User: The target is a PilZ domain-containing protein.

Target sequence: MYDREQRFKMEDTMNAARIEYTEKGVMNAASRRCDIVRISMSSATLAILTQFNLPKQFYLDIPDARITKVGCLLMKVNVNNTIEVRFLRLLTQKELNKIFVYSTHPAHRDYVLDIRA

Starting minibinder sequence: GPVYSEAEKAAIRARNDALFDLAVAVLKEHDPKNYARLEKEGTFERTRARIHAQLDRLDQAWQAYLVIQQFSDVTGMGLEDVASVFEDFLVAQ

Co-folded model of the target and the binder:
């Protein structure tokens, strides 16, 4: 009954990103690297290996779209080293397009290039 | 903490109230028994007042978090459901 249809479809992607937050009892900001693996105008799935003590709210930087400090709510921690977040503003279509332009989604581009590293 | 002008505070209160009112309307539609109890107890009035009292402790980027978290806590409405109300609110802006 309350379940609404998803307004914005999640799209697969691969973009480097960074989580920023202030640790309790520490005066300095902290940050953690992550990858965006799915995204919509309102939400994202982030791949992140260092999840313990992650706060319920943090900022996300997405350099590919020149996004700094978009607020995020931590909604769910998945078993596969990913987390689900909701943005505290909508991304613009221009921001999303930049993300997809710079995406390195591995299913399509990287399978044939693993010969020079 | 942030320093807001009186005009900025008024705008933040109005936006927080609009989000809060939308969440109340959704709760009333989907859980009318809980809505009626909470209304009778004065819970919505107290929670709105608490949100107003705390708004100047948070940057504008976090105002929605304050509303979402407080509403979920006092109503028992799941965080996902309140976040979905917020998404609808953002689309309507």
């Amino acid at each position: 009954m309350y379940d609404r249809e998803q307004r914005f479809k999640m799209e697969d992607t691969m973009n480097a990103a960074r989580i920023e937050y202030t640790e309790k009892g520490v005066m300095n900001a902290a940050s953690r690297r992550c990858d965006i693996v799915r995204i919509s105008m309102s939400s994202a799935t982030l791949a992140i290996l260092t999840q313990f003590n992650l706060p319920k709210q943090f900022y996300l930087d997405i350099p590919d779209a020149r996004i700094t400090k978009v607020g995020c709510l931590l909604m769910k921690v998945n078993v596969n080293n990913t987390i689900e977040v909701r943005f505290l503003r909508l991304l613009t279509q221009k921001e999303l397009n930049k993300i997809f332009v710079y995406s390195t989604h591995p299913a399509h581009r990287d399978y044939v290039l693993d010969i020079r590293a | 903490g942030p320093v807001y002008s009186e005009a900025e505070k008024a705008a933040i209160r109005a936006r927080n109230d609009a989000l809060f009112d939308l969440a109340v309307a959704v709760l009333k539609e989907h859980d009318p028994k809980n809505y009626a109890r909470l209304e009778k107890e004065g819970t919505f009035e107290r929670t709105r007042a608490r949100i107003h009292a705390q708004l100047d402790r948070l940057d504008q980027a976090w105002q929605a978090y304050l509303v979402i978290q407080q509403f979920s806590d006092v109503t028992g409405m799941g965080l996902e459901d309140v976040a979905s109300v917020f998404e609808d609110f953002l689309v309507a802006q």

Reply: Every structure and outcome here reflects a computed view of the interface, not a laboratory measurement.

User: The first round is E87K in the binder. Should this replacement go into affinity maturation?

Reply: No; it is predicted to undermine binding severely. E87, on binder helix 5, forms a salt bridge with target R86, hydrogen bonds to target S42 and lies against target R7 and F8. With lysine, the binder cannot be placed reliably, so its new contacts are unknown. Putting a positive charge beside these arginines probably turns attraction into repulsion.

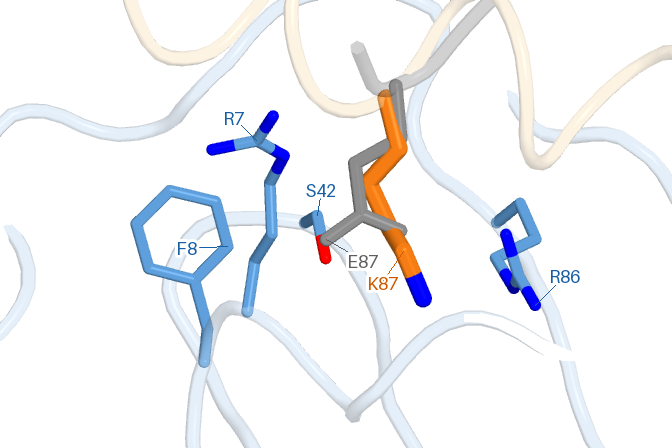
E87K is overlaid on the earlier design's pose, with the old side chain gray, the new one orange and target R7, F8, S42 and R86 blue. Only one of the repeated predictions is pictured each time, with dashes for its possible hydrogen bonds; the text counts only contacts that most of the models share.

User: Would L90V strengthen the binder's grip?

Reply: No, the modelled grip is weaker than the starting design's. The binder's L90, near the end of helix 5, rests against R89 and L90 in a target loop. The valine variant has no dependable modelled position. Valine is also hydrophobic, but it is shorter and less suited to helices, so it may fail to reach that loop.

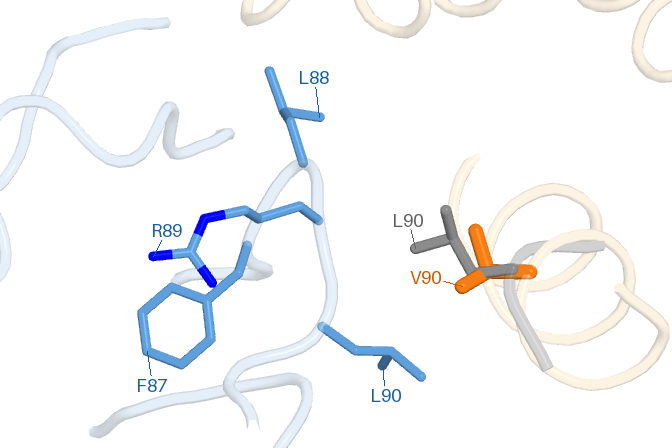
The binder's L90V is shown with target F87, L88, R89 and L90.

User: How does predicted affinity change with D88W?

Reply: It falls below that of the start. D88 on binder helix 5 makes salt bridges with target R4 and R7. The variant's placement is too uncertain to read contacts from, but a bulky, neutral tryptophan cannot supply those charge pairs, which is the likely cost.

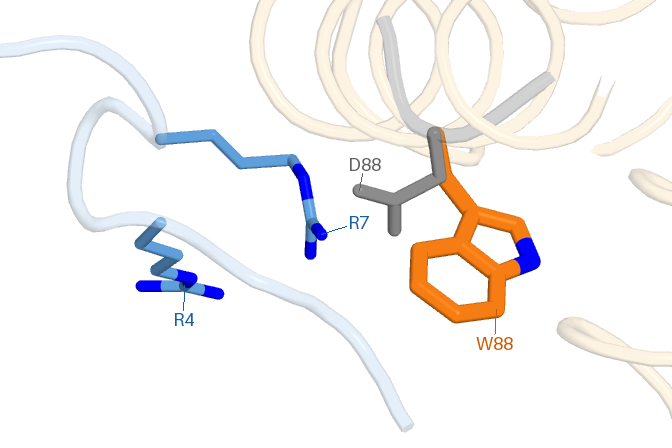
D88W is shown beside target R4 and R7.

User: Is L90Y worth carrying forward?

Reply: No; it is expected to bind far more weakly than the start. No trustworthy arrangement emerges to show what replaces leucine's contacts with target R89 and L90. Since both the smaller valine and the larger tyrosine do worse, the site may prefer leucine's particular size and shape.

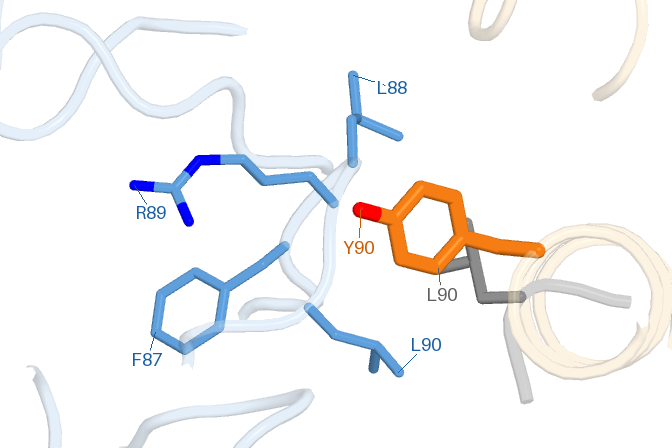
The binder's L90Y appears with target F87, L88, R89 and L90.

User: Would S84N tighten the hold on the target?

Reply: Yes, predicted binding strengthens greatly, and this becomes the best design so far. Serine at this helix 5 position only grazes target Y2 and R86. Asparagine hydrogen bonds to target R4 and R86 and also leans on R4. Nearby, binder E80 gains contact with target M1, and binder A83 with target R86. The longer amide side chain seems to reach polar partners that serine's hydroxyl cannot engage.

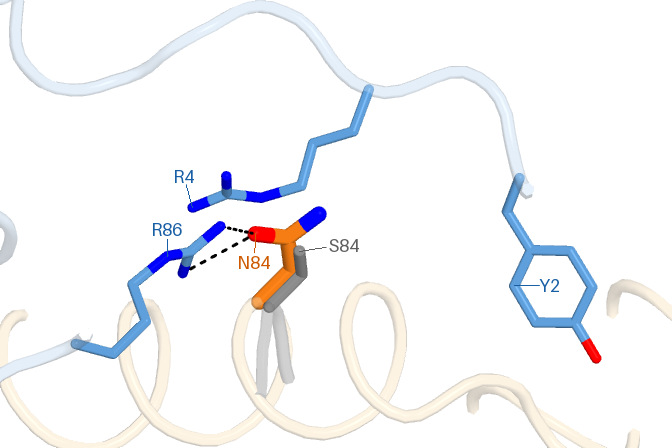
S84N is shown with target Y2, R4 and R86.

User: Describe the change in predicted affinity from adding L79W.

Reply: Predicted affinity falls sharply against the S84N design. Leucine and tryptophan at this helix 5 position both touch L73 and M75 on a target strand. Elsewhere, binder N84 loses its hydrogen bond to target R4, and the contacts just gained by binder E80 and A83 disappear. The large ring may nudge the helix out of its preferred position.

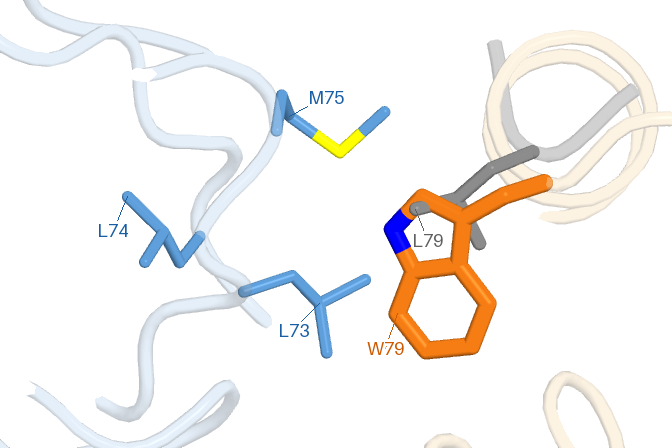
L79W appears beside target L73, L74 and M75.

User: Should E87V join S84N?

Reply: No; it badly undermines computed binding. Valine still touches target R7, F8 and S42, but it loses glutamate's salt bridges with target R4 and R86 and the hydrogen bond to S42. Binder N84 also trades its hydrogen bond to target R4 for one to that residue's backbone. Filling the space apparently cannot substitute for the acidic group.

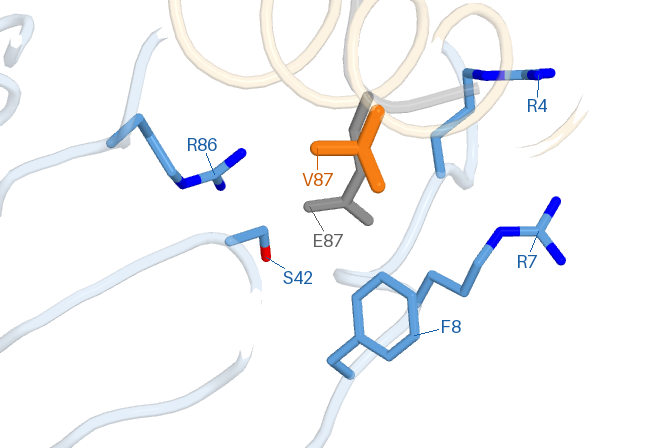
E87V is shown among target R4, R7, F8, S42 and R86.

User: Would Y65E give a firmer grip?

Reply: No, the predicted grip weakens. Y65 on binder helix 4 lies against target Q57 and L73 and hydrogen bonds to Q57. Glutamate keeps both neighbors but loses the bond. Binder D31 and D81 gain contacts with target M1, and binder D59 with target Y59, while binder M77, L79 and E80 lose theirs with target Y2, L73 and M1, respectively. A charge beside the hydrophobic L73 may be unfavorable, though so many shifts leave the cause uncertain.

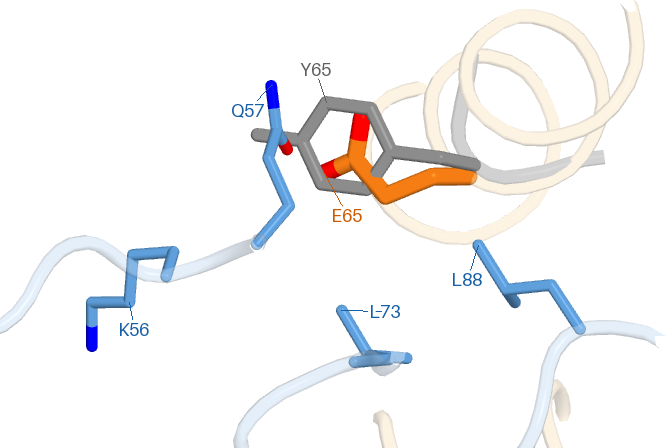
Y65E appears with target K56, Q57, L73 and L88.

User: What happens to predicted affinity with E80I?

Reply: It drops steeply. E80 on binder helix 5 touches target M1 and M75, whereas isoleucine retains only M75, and binder E87 stops resting on target R7. Losing a negative charge near the target's arginines could matter, as could putting a rigid, branched side chain in the helix. The modest contact changes do not fully explain so large a drop.

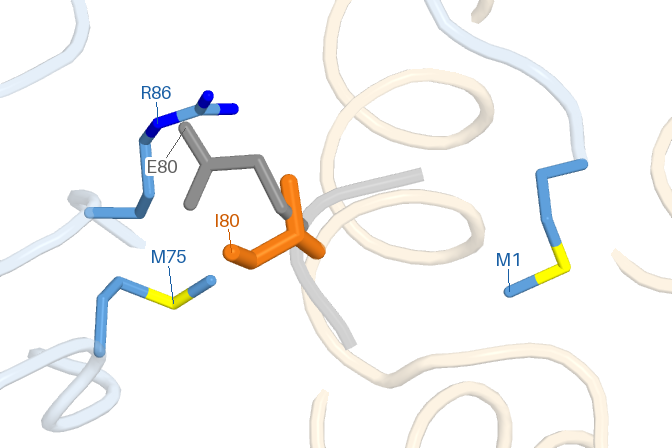
E80I is shown with target M1, M75 and R86.

User: Does F86P belong in a matured binder?

Reply: No; it is predicted to damage binding heavily. The binder's F86 sits against target L88, and with proline the complex cannot be modelled with confidence. Proline removes the aromatic ring and lacks the backbone hydrogen bond donor a helix needs, so it probably distorts helix 5 as well.

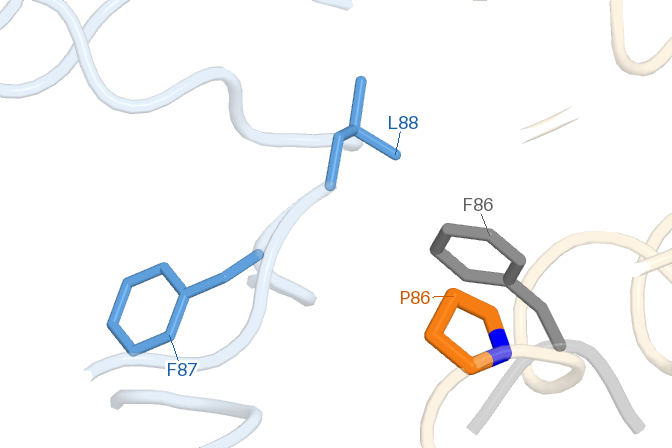
The binder's F86P appears beside target F87 and L88.

User: This round is N84Q. Would it strengthen binding?

Reply: No, modelled binding is much weaker than in the best design so far. Like asparagine, glutamine hydrogen bonds to target R4 and R86 and touches R4. However, binder E87 loses its salt bridge with R4, and binder M77 and E80 part from target Y2 and M1, respectively. The extra methylene may preserve the local bonds only by displacing the surrounding contacts. N84 stays.

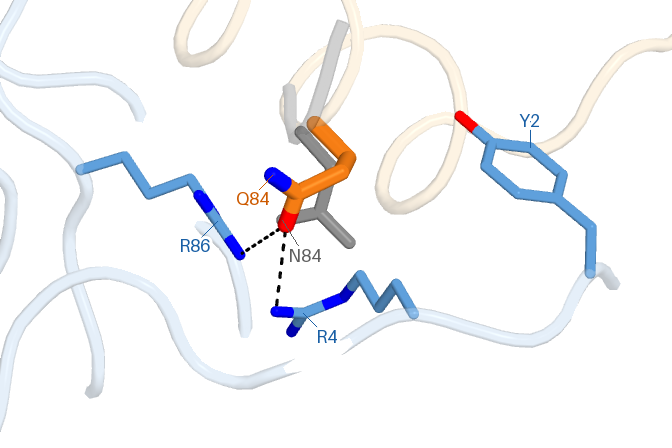
N84Q is shown with target Y2, R4 and R86.

User: How does predicted affinity respond to E87N?

Reply: It falls a long way. Asparagine only brushes target S42 and R86, with none of glutamate's salt bridges. Helix 4 is affected too: binder W62 loses contact with target F58 and L88, and binder Y65 loses its hydrogen bond to target Q57, although binder D59 gains one to target Y59. Positive, hydrophobic and neutral polar replacements all fare poorly, suggesting that position 87 needs glutamate's charge and perhaps its reach.

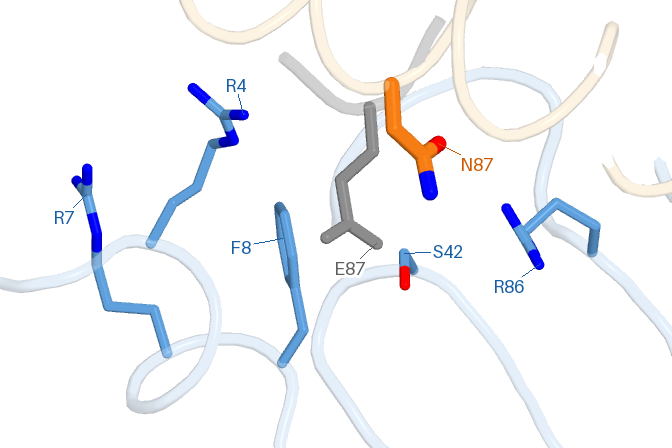
E87N appears among target R4, R7, F8, S42 and R86.

User: Should W62Q go forward?

Reply: Yes; it is predicted to boost binding, and S84N with W62Q is now the best design so far. Tryptophan on binder helix 4 contacts target Q57, F58, Y59, G71 and L88 and hydrogen bonds to Y59. Glutamine hardly reaches Q57 and Y59. Meanwhile, binder D59 gains a hydrogen bond to target Y59, binder A61 meets target L88, and binder Y65 meets target K56 while losing its hydrogen bond to Q57. Removing the bulky ring may let the helix settle better, so a residue with many contacts is not necessarily the best fit.

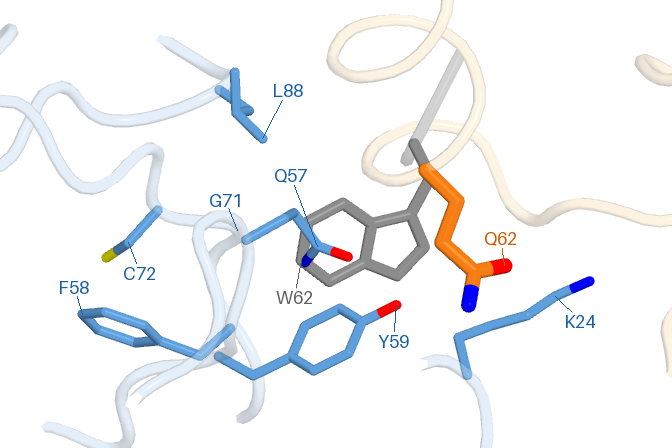
W62Q is shown with target residues including Q57, F58, Y59, G71 and L88.

User: Would Y65Q improve that design's grip?

Reply: No, predicted binding stays roughly where it was, and Y65 is retained. Tyrosine touches target K56, Q57 and L73, while glutamine keeps only Q57; binder E80 also picks up contact with target M75. The ring seems dispensable here. Glutamate's poorer showing could reflect its charge, but that variant also has W62, so the comparison is imperfect.

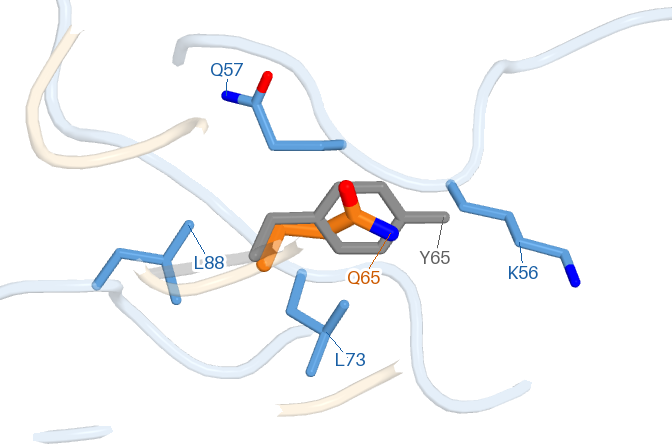
Y65Q appears with target K56, Q57, L73 and L88.

User: Describe the effect of Q62R on predicted affinity.

Reply: It holds about steady, so Q62 stays. Where glutamine skims the surface, arginine hydrogen bonds to target T22 and Y59, and binder E80 gains contact with target M75. Those bonds may only repay the cost of shedding water and immobilizing a long side chain. Either flexible polar residue seems to suit this position.

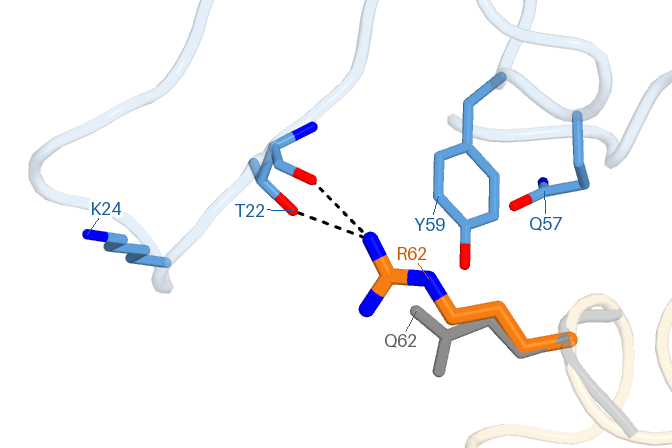
Q62R is shown with target T22, K24, Q57 and Y59.

User: Should L27F be included in affinity maturation?

Reply: It is optional; computed binding seems unaffected, and the replacement is not kept. Both leucine and phenylalanine on binder helix 1 make only glancing contact with target Y2, so the larger ring probably has little to work with.

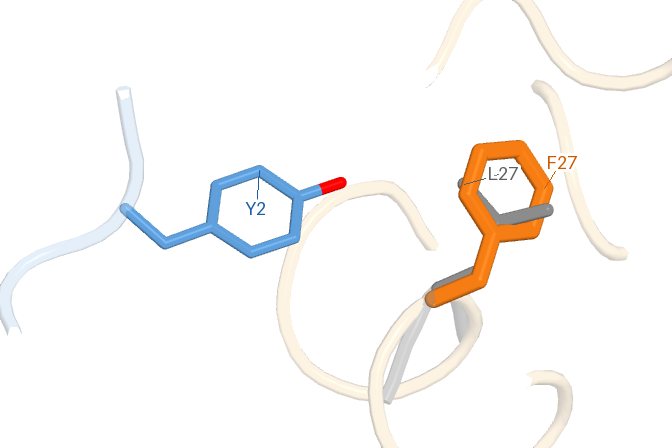
L27F appears beside target Y2.

User: Would L90R make the binder hold more tightly?

Reply: No, the predicted hold is weaker than in the best design so far. Arginine still touches target L90 but loses target R89. Binder A64 and E80 gain contacts with target L88 and M75, respectively, while binder I68 leaves target L73. A positive charge near R89 may be unwelcome, and arginine, like valine and tyrosine, probably fails to reproduce leucine's fit.

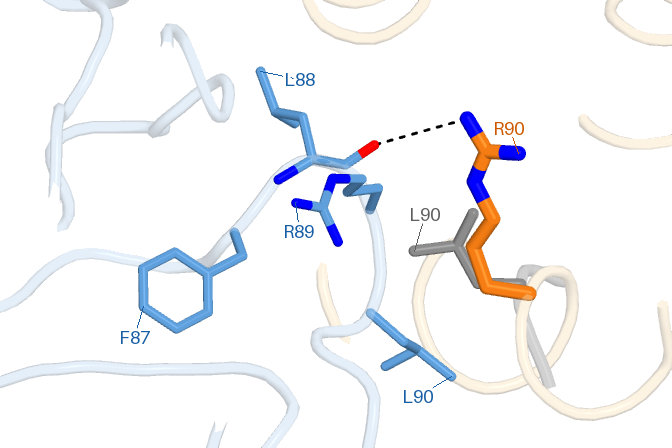
The binder's L90R is shown with target F87, L88, R89 and L90.

User: Which design ranks highest overall?

Reply: The one carrying S84N and W62Q, which has a confidently modelled interface and is predicted to bind far better than the start.

Its sequence: GPVYSEAEKAAIRARNDALFDLAVAVLKEHDPKNYARLEKEGTFERTRARIHAQLDRLDQAQQAYLVIQQFSDVTGMGLEDVANVFEDFLVAQ

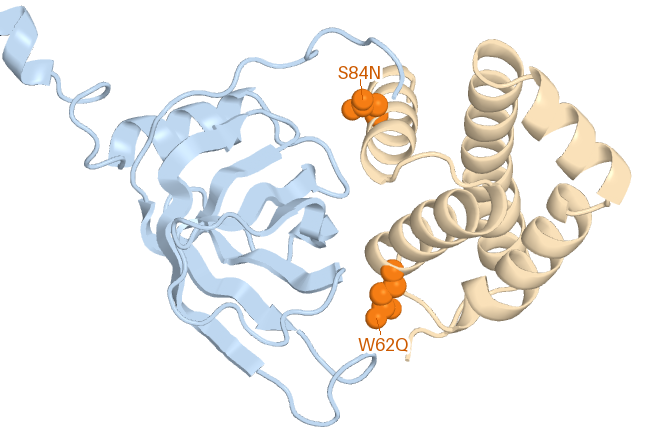
The whole final complex shows the target in pale blue and the binder in pale orange, with the side chains changed by S84N and W62Q as orange spheres.

User: What does this target want from a binder?

Reply: The predictions favor an acidic and polar patch on binder helix 5 facing target R4, R7 and R86. That means glutamate at 87 and aspartate at 88 for salt bridges, and asparagine at 84, where serine seems too short and glutamine too long. They also favor keeping binder E80, for less clear reasons.

Beside that patch, they favor well-fitted hydrophobic side chains: binder L79 against target M75, binder F86 against target L88, and binder L90 against target R89 and L90. On helix 4, glutamine or arginine is preferred to tryptophan at 62, and tyrosine or glutamine serves at 65. Position 27, at the edge, accepts leucine or phenylalanine.

The binder changes they disfavor are removing the acids at 80, 87 or 88, tryptophan at 79, proline at 86, glutamate at 65, and exchanging leucine at 90 for a shorter, aromatic or positively charged side chain.